# Side-chain changes in a minibinder against a Streptomycetaceae helix-turn-helix protein

This site asks a binder to deal with several kinds of chemistry at once. Aromatic and aliphatic side chains lie among acidic and basic ones, across strands, loops and helices, and any polar group that the binder covers gives up water and needs a new partner. The target is a helix-turn-helix domain containing protein from Streptomycetaceae, and the binder is a 79-residue minibinder.

Target sequence: MSGRADPIVAEADPGTLQHSGTATSAAAVWGVRQPLGSNAHGRVLRCPGLVDNARVMESDDVLARVSELRAAGSGPKQIARALGLRPAQASALLRQVAECRTEGVAPADRPVVGCWVNAGWSAGLGLAAVPAWAEADPPPASGRGYPHAADDTATSGFAQVLVARQERASRLTVCGFLVDVYCLGVKNTVEPEVIGAGSLLAYLRRYYSAFDQPPLSIELDQARTIVHGAVEYARSLGFTPAPGFADTAPYLGSVRGDEPAIVFGREGKPFYASGPYDDARNIVRTLEQSCGPDGFHYTVAMGQL

Starting binder: MKIIPSKAFRELMVKEGIEIPEGTIRNDGDMTKKDAVNVVYSAILEMITANKDEEKRKKLIKLFWVLQKDPELIEIIEE

Predicted complex (target, then binder):
């Protein structure tokens, strides 16, 4: 496992309330002449113009005006009146403005559609180690046909975290993190993939299809606490996140809210279980250096040490 | 402690075309049998996550569920 140091750049909270219909009936304009300058902004799409200057006015100019009026608190009827549009035209432009607002926006600032994690992800951490929101989750089944312990058997210390961000009204970006909460932090990632909004449920079923319980819906700050906390824990042990983390971390962002910290490790102690793609000798050697020979536990396949 | 995949489980893995390390699984002396068996579950889950080939992914999920229903496919030897 090799990767780069965790990015330190803090990202702004996406601010779903900034987006939502709670205040967006409030609302939100520009240059009547096509601004031949290149002041086009990534948040503005080209739209048909107004009546008298309709064919002369560039569609970007109309969209910019709608965006400005919406930001100023104007509703669809007010915007239609101000720009000489029919109400249906104003409503269509407002929908287009909402779709355009994510264009050119950093991934962490795009609206969050959802975050998920597998049930039982925290089972081996111990009750004192986890925030209260994690204690409410049902423990996972011990596996069909596995006769004992429902604690961490089916998850083995993996938190499979998924984050979905809205690109446009009809499109989402989904990416994921395979998190080892006992030792290695982000062991692998699922690269960002743009999907249709109507495909999300099928994507979730496929992504979590190895589990017989549905994934838990979690808040963005909870997902950040799991992922970034595990990365910091692994770094303290001498490990960096998987290479794909550079591509997925921007969709999570680095800002943590008020969530209590997680105490990582299996019952408070690093536990390494060798994976099929690991250099287990190097990992155990690193743990011996960082923790001492009695400071961690391991289970590895024969011949990897 | 050692955990040894049974002959039946190895044959199933070969039949499905899945490469998993063979032989005994070693742990330090503080681990229970349950903890050692979890390494097999975690390895399969990691392979499922890593696989972009949908056919291989389905086979891995099948192996995962088969093992969950019949844990005796993993033999446990105290040492």
């Amino acid at each position: 496992m090799s990767g780069r140091a965790d990015p330190i750049v803090a990202e702004a909270d996406p601010g779903t309330l900034q987006h939502s219909g709670t205040a967006t009936s409030a609302a939100a304009v520009w240059g009547v002449r096509q601004p031949l300058g290149s002041n086009a902004h990534g948040r503005v799409l080209r739209c048909p113009g107004l009546v008298d200057n309709a064919r002369v006015m560039e569609s970007d100019d109309v969209l910019a005006r709608v965006s400005e009026l919406r930001a100023a608190g104007s509703g669809p009827k007010q915007i239609a009146r101000a720009l000489g549009l029919r109400p249906a035209q104003a409503s269509a432009l407002l929908r287009q403005v909402a779709e355009c607002r994510t264009e050119g926006v950093a991934p962490a600032d795009r609206p969050v559609v959802g975050c998920w994690v597998n049930a039982g992800w925290s089972a081996g951490l111990g009750l004192a180690a986890v925030p209260a929101w994690a204690e409410a989750d049902p423990p996972p089944a011990s596996g069909r046909g596995y006769p004992h312990a429902a604690d961490d058997t089916a998850t083995s210390g993996f938190a499979q975290v998924l984050v979905a961000r809205q690109e446009r009204a009809s499109r989402l970006t989904v990416c994921g993190f395979l998190v080892d909460v006992y030792c290695l932090g982000v062991k692998n990632t699922v690269e960002p993939e743009v999907i249709g909004a109507g495909s999300l449920l099928a994507y979730l079923r496929r992504y979590y299809s190895a589990f017989d319980q549905p994934p838990l819906s979690i808040e963005l700050d909870q997902a950040r606490t799991i992922v970034h906390g595990a990365v910091e824990y692994a770094r303290s042990l001498g490990f960096t996140p998987a290479p794909g983390f550079a591509d997925t971390a921007p969709y999570l962002g680095s800002v943590r809210g008020d969530e209590p910290a997680i105490v990582f490790g299996r019952e408070g102690k690093p536990f390494y279980a060798s994976g099929p793609y690991d250099d287990a000798r190097n990992i155990v050697r690193t743990l011996e250096q960082s923790c001492g020979p009695d400071g961690f536990h391991y289970t590895v396949a024969m011949g990897q040490l | 402690m050692k955990i040894i995949p049974s002959k039946a489980f190895r044959e199933l893995m070969v039949k499905e075309g899945i490469e998993i390390p063979e032989g005994t699984i070693r742990n330090d002396g503080d681990m229970t049998k349950k903890d050692a068996v979890n390494v097999v579950y975690s390895a399969i889950l990691e392979m499922i996550t890593a696989n972009k080939d949908e056919e291989k992914r389905k086979k891995l999920i099948k192996l995962f569920w088969v093992l969950q229903k019949d844990p005796e496919l993993i033999e446990i030897i105290e040492e």

All structures and binding outcomes here are computed predictions, not measurements. Each mutant is made from the running best, initially the starting binder, and compared with it.

## Y41L

With Y41L present, the binder's hold on the target is predicted to stay about the same. In binder helix 2, Y41 rests against target T153, and leucine does likewise, which suggests that this contact needs neither the ring nor its hydroxyl. The starting binder remains the running best.

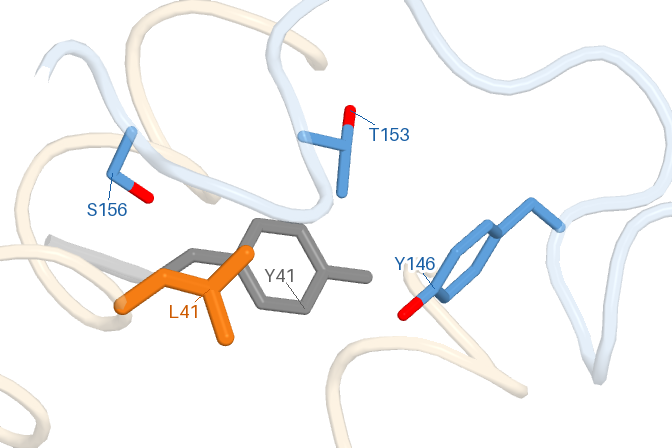
Y41L beside target Y146, T153 and S156, with the old side chain in gray, the new one in orange and target residues in blue. Here and below, any dashes link polar atoms that lie close in one sampled model; the text counts only contacts that most of the models share.

## R57K+Q68F

Per the model, R57K+Q68F probably lowers affinity a great deal. In binder helix 3, R57 hydrogen-bonds to target S209 and the backbone of target R206, despite the like charge. Lysine instead bonds to the backbone of target L17 in a shifted pose. Binder Q68 has no lasting partner, while F68 meets target A154.

Lysine may be unable to reproduce the spread of hydrogen bonds that arginine offers, but either change could drive the shift. Neither is kept.

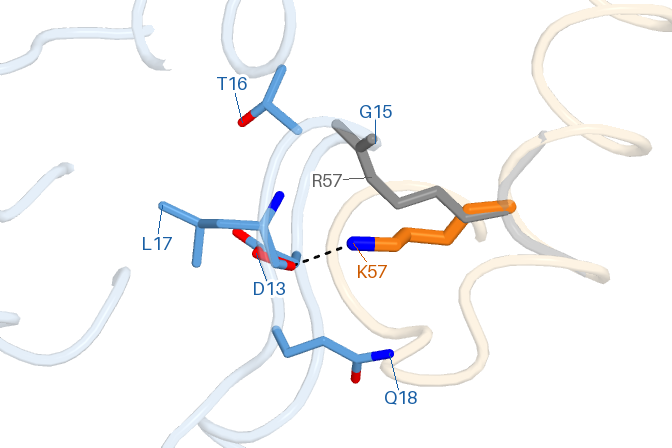
R57K, with the old binder laid onto the new pose, near target D13, T16, L17 and Q18.

## T49F

Carrying T49F, the binder is predicted to bind the target more readily. T49, in binder helix 2, hydrogen-bonds to target Q160 and touches target L178. Phenylalanine lies against both and also reaches target F177, N188, T189, V190 and Y207.

The ring appears to fill a pocket that threonine only enters, burying enough surface to outweigh the loss of both the hydrogen bond and a salt bridge from binder K52 to target E191. This mutant becomes the running best.

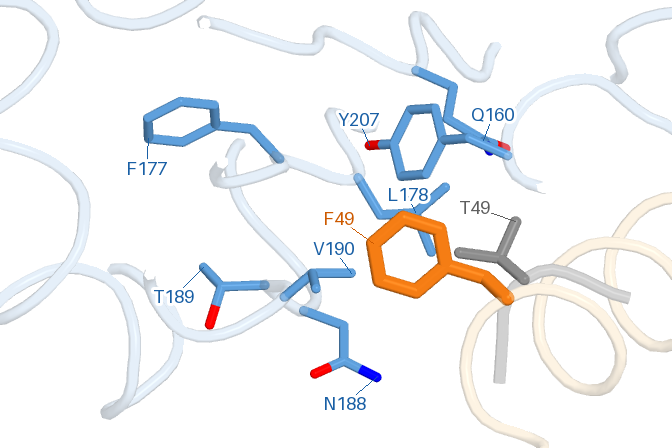
T49F among target Q160, F177, L178, N188, T189, V190 and Y207.

## K34R+V39L

When K34R+V39L is present, the modelled hold on the target is about as firm as before. Both changes sit in binder helix 2. R34 trades the lysine's salt bridge with target D151 for bridges with target D152 and E267, but also approaches the positive target R266. L39 retains the valine's contacts with target S274 and T299 and adds target A273. Gains and costs may cancel, and the pair is not carried forward.

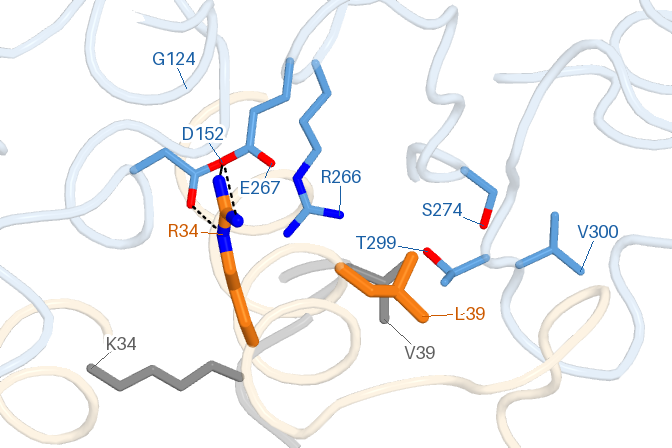
K34R and V39L with target D152, R266, E267, S274 and T299.

## D28G+E46K+W65N

The model indicates that D28G+E46K+W65N probably cuts affinity sharply. E46, in binder helix 2, forms a salt bridge with target K187 while lying close to target D278. K46 pairs with that aspartate instead, and the pose moves. Glycine removes the hydrogen bond from binder loop residue D28 to target H297, and N65 in helix 3 only grazes target A210, whose backbone the tryptophan bonds to.

The new salt bridge evidently fails to compensate, though the damage cannot be divided among the changes. All are dropped.

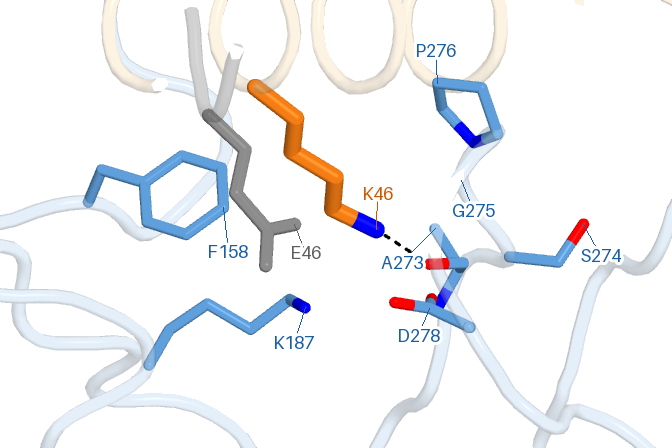
E46K with target F158, K187, A273, P276 and D278.

## L45S+E46K

With L45S+E46K, the binder is predicted to bind far less readily. In the running best, L45 of helix 2 sits against target T155, F158 and F211, next to the salt bridge made by binder E46. The mutant cannot be placed reliably on the target, so its contacts are unknown. Losing a hydrophobic side chain and reversing the adjacent charge plausibly undermines this face of the helix. The running best stands.

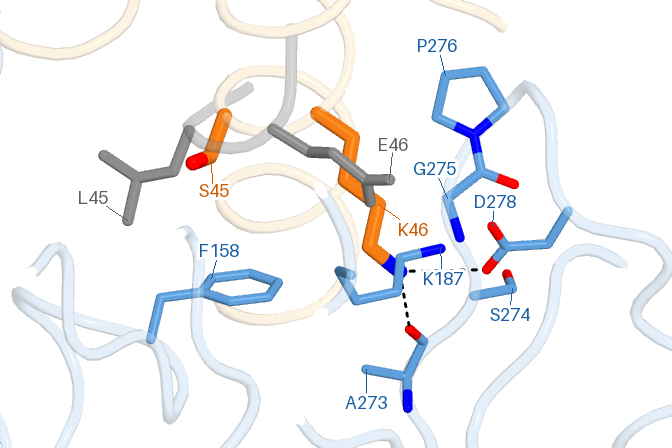
L45S and E46K, with target F158, K187, P276 and D278 drawn.

## T24F+G29P+N51S

Provided T24F+G29P+N51S is present, the binder's hold is expected to tighten. T24, in binder strand 2, touches target M302 and pairs with its backbone. F24 instead lies across target W30, T299, V300 and A301, and binder P21 and A43 also come against that tryptophan. In the binder's loops, position 29 has no stable contact before or after, and position 51 still only brushes target R206.

The ring's broader packing is the most visible explanation, but proline could also help by stiffening its loop, and no change is isolated. All three enter the running best.

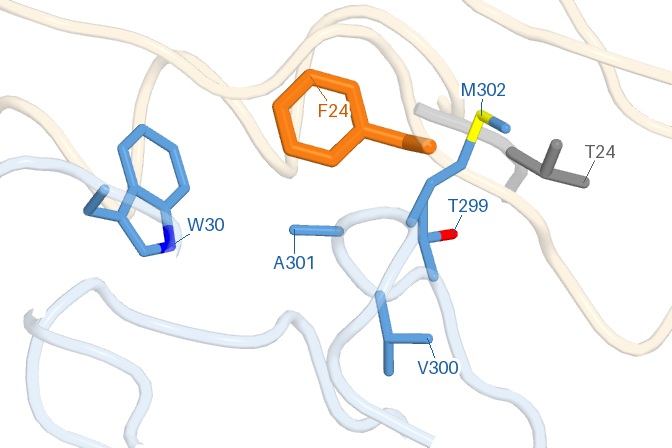
T24F, with the old binder laid onto the new pose, beside target W30, T299, V300, A301 and M302.

## A43K+E46D+F49H

According to the model, A43K+E46D+F49H probably weakens binding severely. Along binder helix 2, position 43 moves from target W30 to target P276. The shorter D46 keeps the salt bridge with target K187 but no longer reaches target Y277. H49 hydrogen-bonds to target Y207 while losing touch with target F177 and V190.

A smaller, more polar ring may suit the pocket poorly, and the right charge at 46 does not rescue this combination. The individual costs are unresolved, and the mutant is set aside.

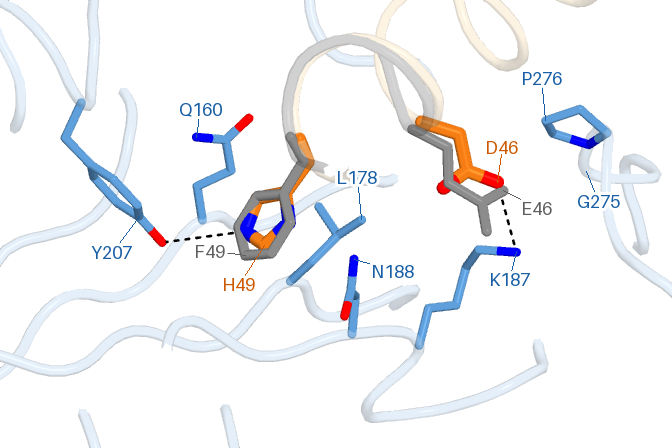
E46D and F49H with target Q160, L178, K187, Y207 and P276.

## E19I+P21E

Bearing E19I+P21E, the binder is predicted to bind less readily. In a binder loop, E19 contacts target G31, and P21 nestles against target V29, W30 and A301. Both replacements make only glancing contact. The pose shifts, and binder G23 loses its backbone hydrogen bond to target M302. A flexible, charged glutamate seems a poor substitute for proline on a nonpolar patch, although E19I may contribute. Neither is retained.

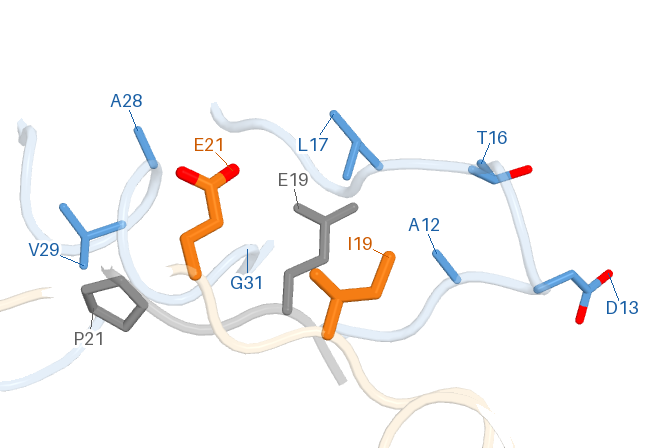
E19I and P21E near target A28, V29 and G31.

## N27D+S42Q

Once N27D+S42Q is present, the computed hold loosens. Binder N27, in the loop after strand 2, hydrogen-bonds to the backbone of target F296 and Y298. D27 gives up those bonds and lies against target M302 in an altered pose. In binder helix 2, Q42 gains a bond to the backbone of target S156, a residue that serine scarcely reaches.

Aspartate lacks the amide that lets asparagine donate hydrogen bonds, which may release the strand, but the longer glutamine could also displace the binder. The running best is unchanged.

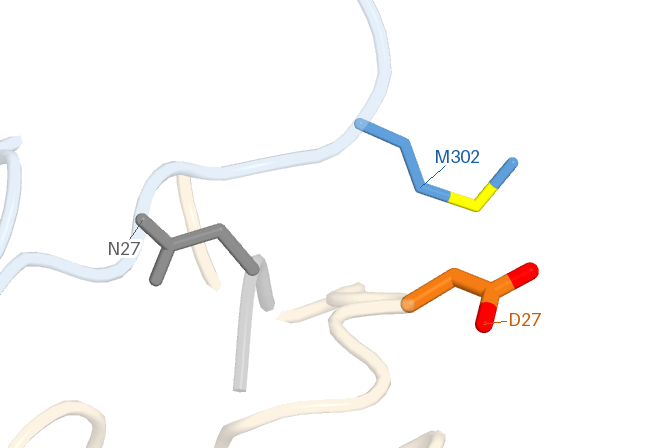
N27D beside target M302, with the old binder laid onto the new pose.

## A43W

Per the model, A43W probably makes little difference to affinity. The alanine in binder helix 2 touches target W30, whereas tryptophan spreads over target S274, G275, P276, A301 and Q304. Meanwhile, binder P21 and F24 lose contact with target W30. One patch of packing seems to be exchanged for another, and alanine stays.

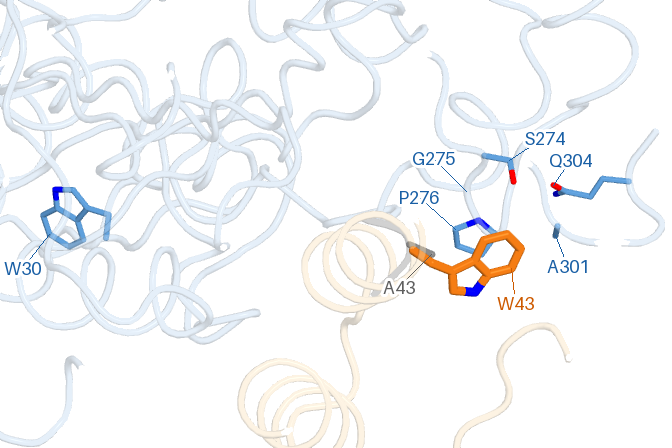
A43W with target W30, S274, G275, P276, A301 and Q304.

## N27Q+V39N

With N27Q+V39N in place, the binder is expected to bind less readily. Binder Q27 keeps the main-chain pairing with target Y298, but its side chain bonds to the backbone of target P293 and F296 rather than F296 and Y298. Binder N39 stays against target A273 and T299, adding hydrogen bonds to target T299 and the backbone of target S274. The pose also shifts.

The new bonds may not repay the cost of taking an amide out of water, or glutamine may be too long. Both changes are left behind.

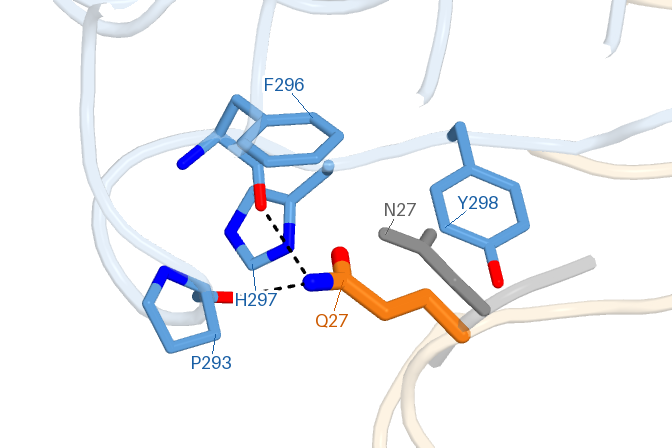
N27Q with target P293, F296, H297 and Y298.

## F24Y

Given F24Y, the binder's grip is predicted to hold roughly steady. Tyrosine in binder strand 2 still covers target T299, V300 and A301, although binder positions 21, 24 and 43 all part from target W30. This suggests that the tryptophan contacts are dispensable while a ring remains on the target strand. The running best keeps F24.

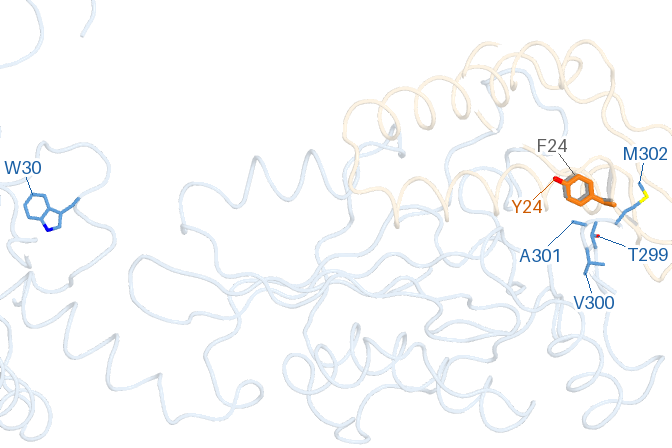
F24Y beside target W30, T299, V300, A301 and M302.

## E46K

By the model's estimate, E46K alone probably lowers affinity greatly. Binder E46 bridges to target K187 and lies against target F158, P276 and Y277. Lysine touches only target F158 and G275, and the pose changes.

The likely cause is that an attraction to target K187 becomes a repulsion, which nearby target D278 does not offset. This change could by itself account for the poor showing of both earlier mutants containing it, though their other changes may also hurt. E46 stays.

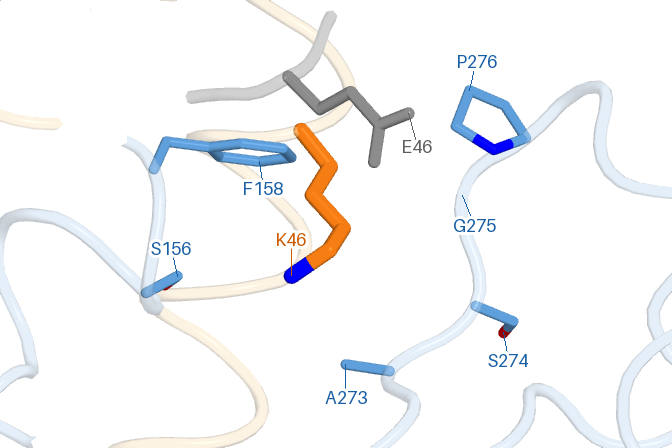
E46K, with the old binder laid onto the new pose, near target F158, G275 and P276.

## D28S

Carrying D28S, the binder is predicted to bind much as before. Aspartate and serine both rest against target H297 from this binder loop, so that contact appears not to require a charge. The change is not adopted.

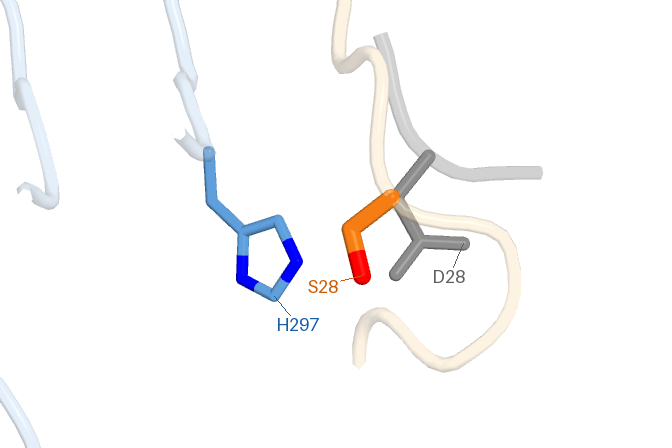
D28S beside target H297.

## R26T+Y41L

Provided R26T+Y41L is present, the predicted hold tightens. In binder strand 2, R26 only skims target Y298 and T299. Threonine fits against target T299 and hydrogen-bonds both to it and to the backbone of target Y298. Binder D28 gains a salt bridge with target R266, and binder V39 meets target F271, while L41 loses the tyrosine's contact with target T153.

Y41L alone is about neutral in the starting binder, so R26T is the likelier source of the gain, although the backgrounds differ. Threonine's short, branched side chain generally suits a strand. This mutant becomes the running best.

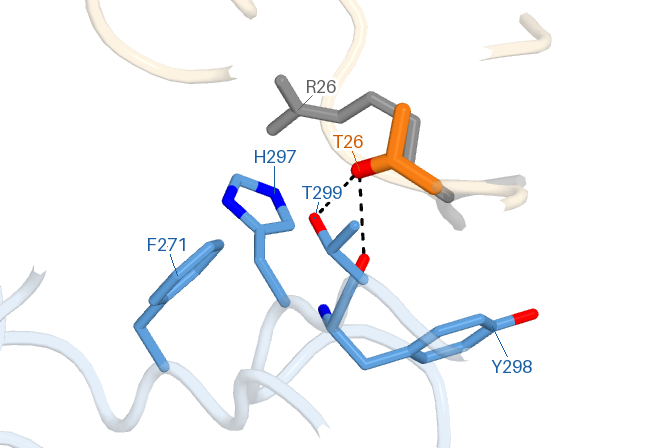
R26T with target F271, H297, Y298 and T299.

## T24F+R26T+G29P+Y41L+T49F+N51S

The overall best design combines these changes. It is predicted to bind far better than the starting binder, with a confidently modelled interface.

Final binder: MKIIPSKAFRELMVKEGIEIPEGFITNDPDMTKKDAVNVVLSAILEMIFASKDEEKRKKLIKLFWVLQKDPELIEIIEE

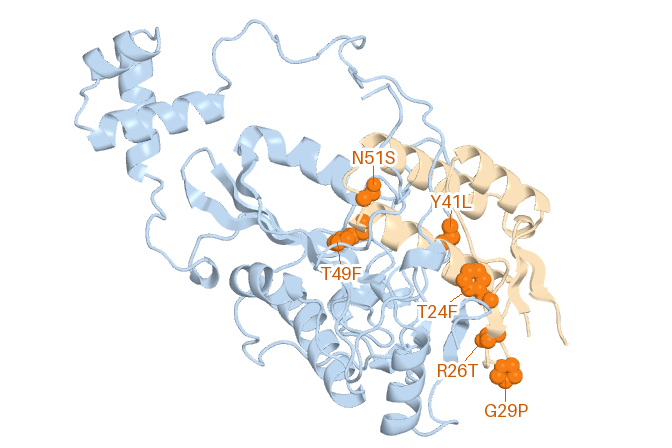
The whole final complex, with the target in pale blue, the binder in pale orange and side chains that differ from the start as orange spheres.

## What this target wants from a binder

On binder helix 2, the predictions favor a large nonpolar ring at 49, in the pocket lined by target F177, L178, V190 and Y207, and glutamate at 46, facing target K187. These preferences have the firmest support because single changes test them. Hydrophobic L45 and V39, and R57 in helix 3, also appear worth keeping, though that evidence comes from combined changes.

Along binder strand 2 and its flanking loops, the predictions favor backbone pairing with target Y298, V300 and M302. The best design supports it with proline at 21, an aromatic ring at 24, threonine at 26 and asparagine at 27. There is more freedom elsewhere on the binder, where serine at 28, leucine at 39 or 41 and tryptophan at 43 are tolerated.

The clearest thing to avoid is lysine at binder position 46. Mutants that put polar side chains at binder positions 21, 39, 45 or 49 in place of nonpolar ones also fare worse, always alongside other changes. Added hydrogen bonds or bulk do not reliably improve predicted binding, and the predictions favor additions that leave the helix packing and strand pairing in place.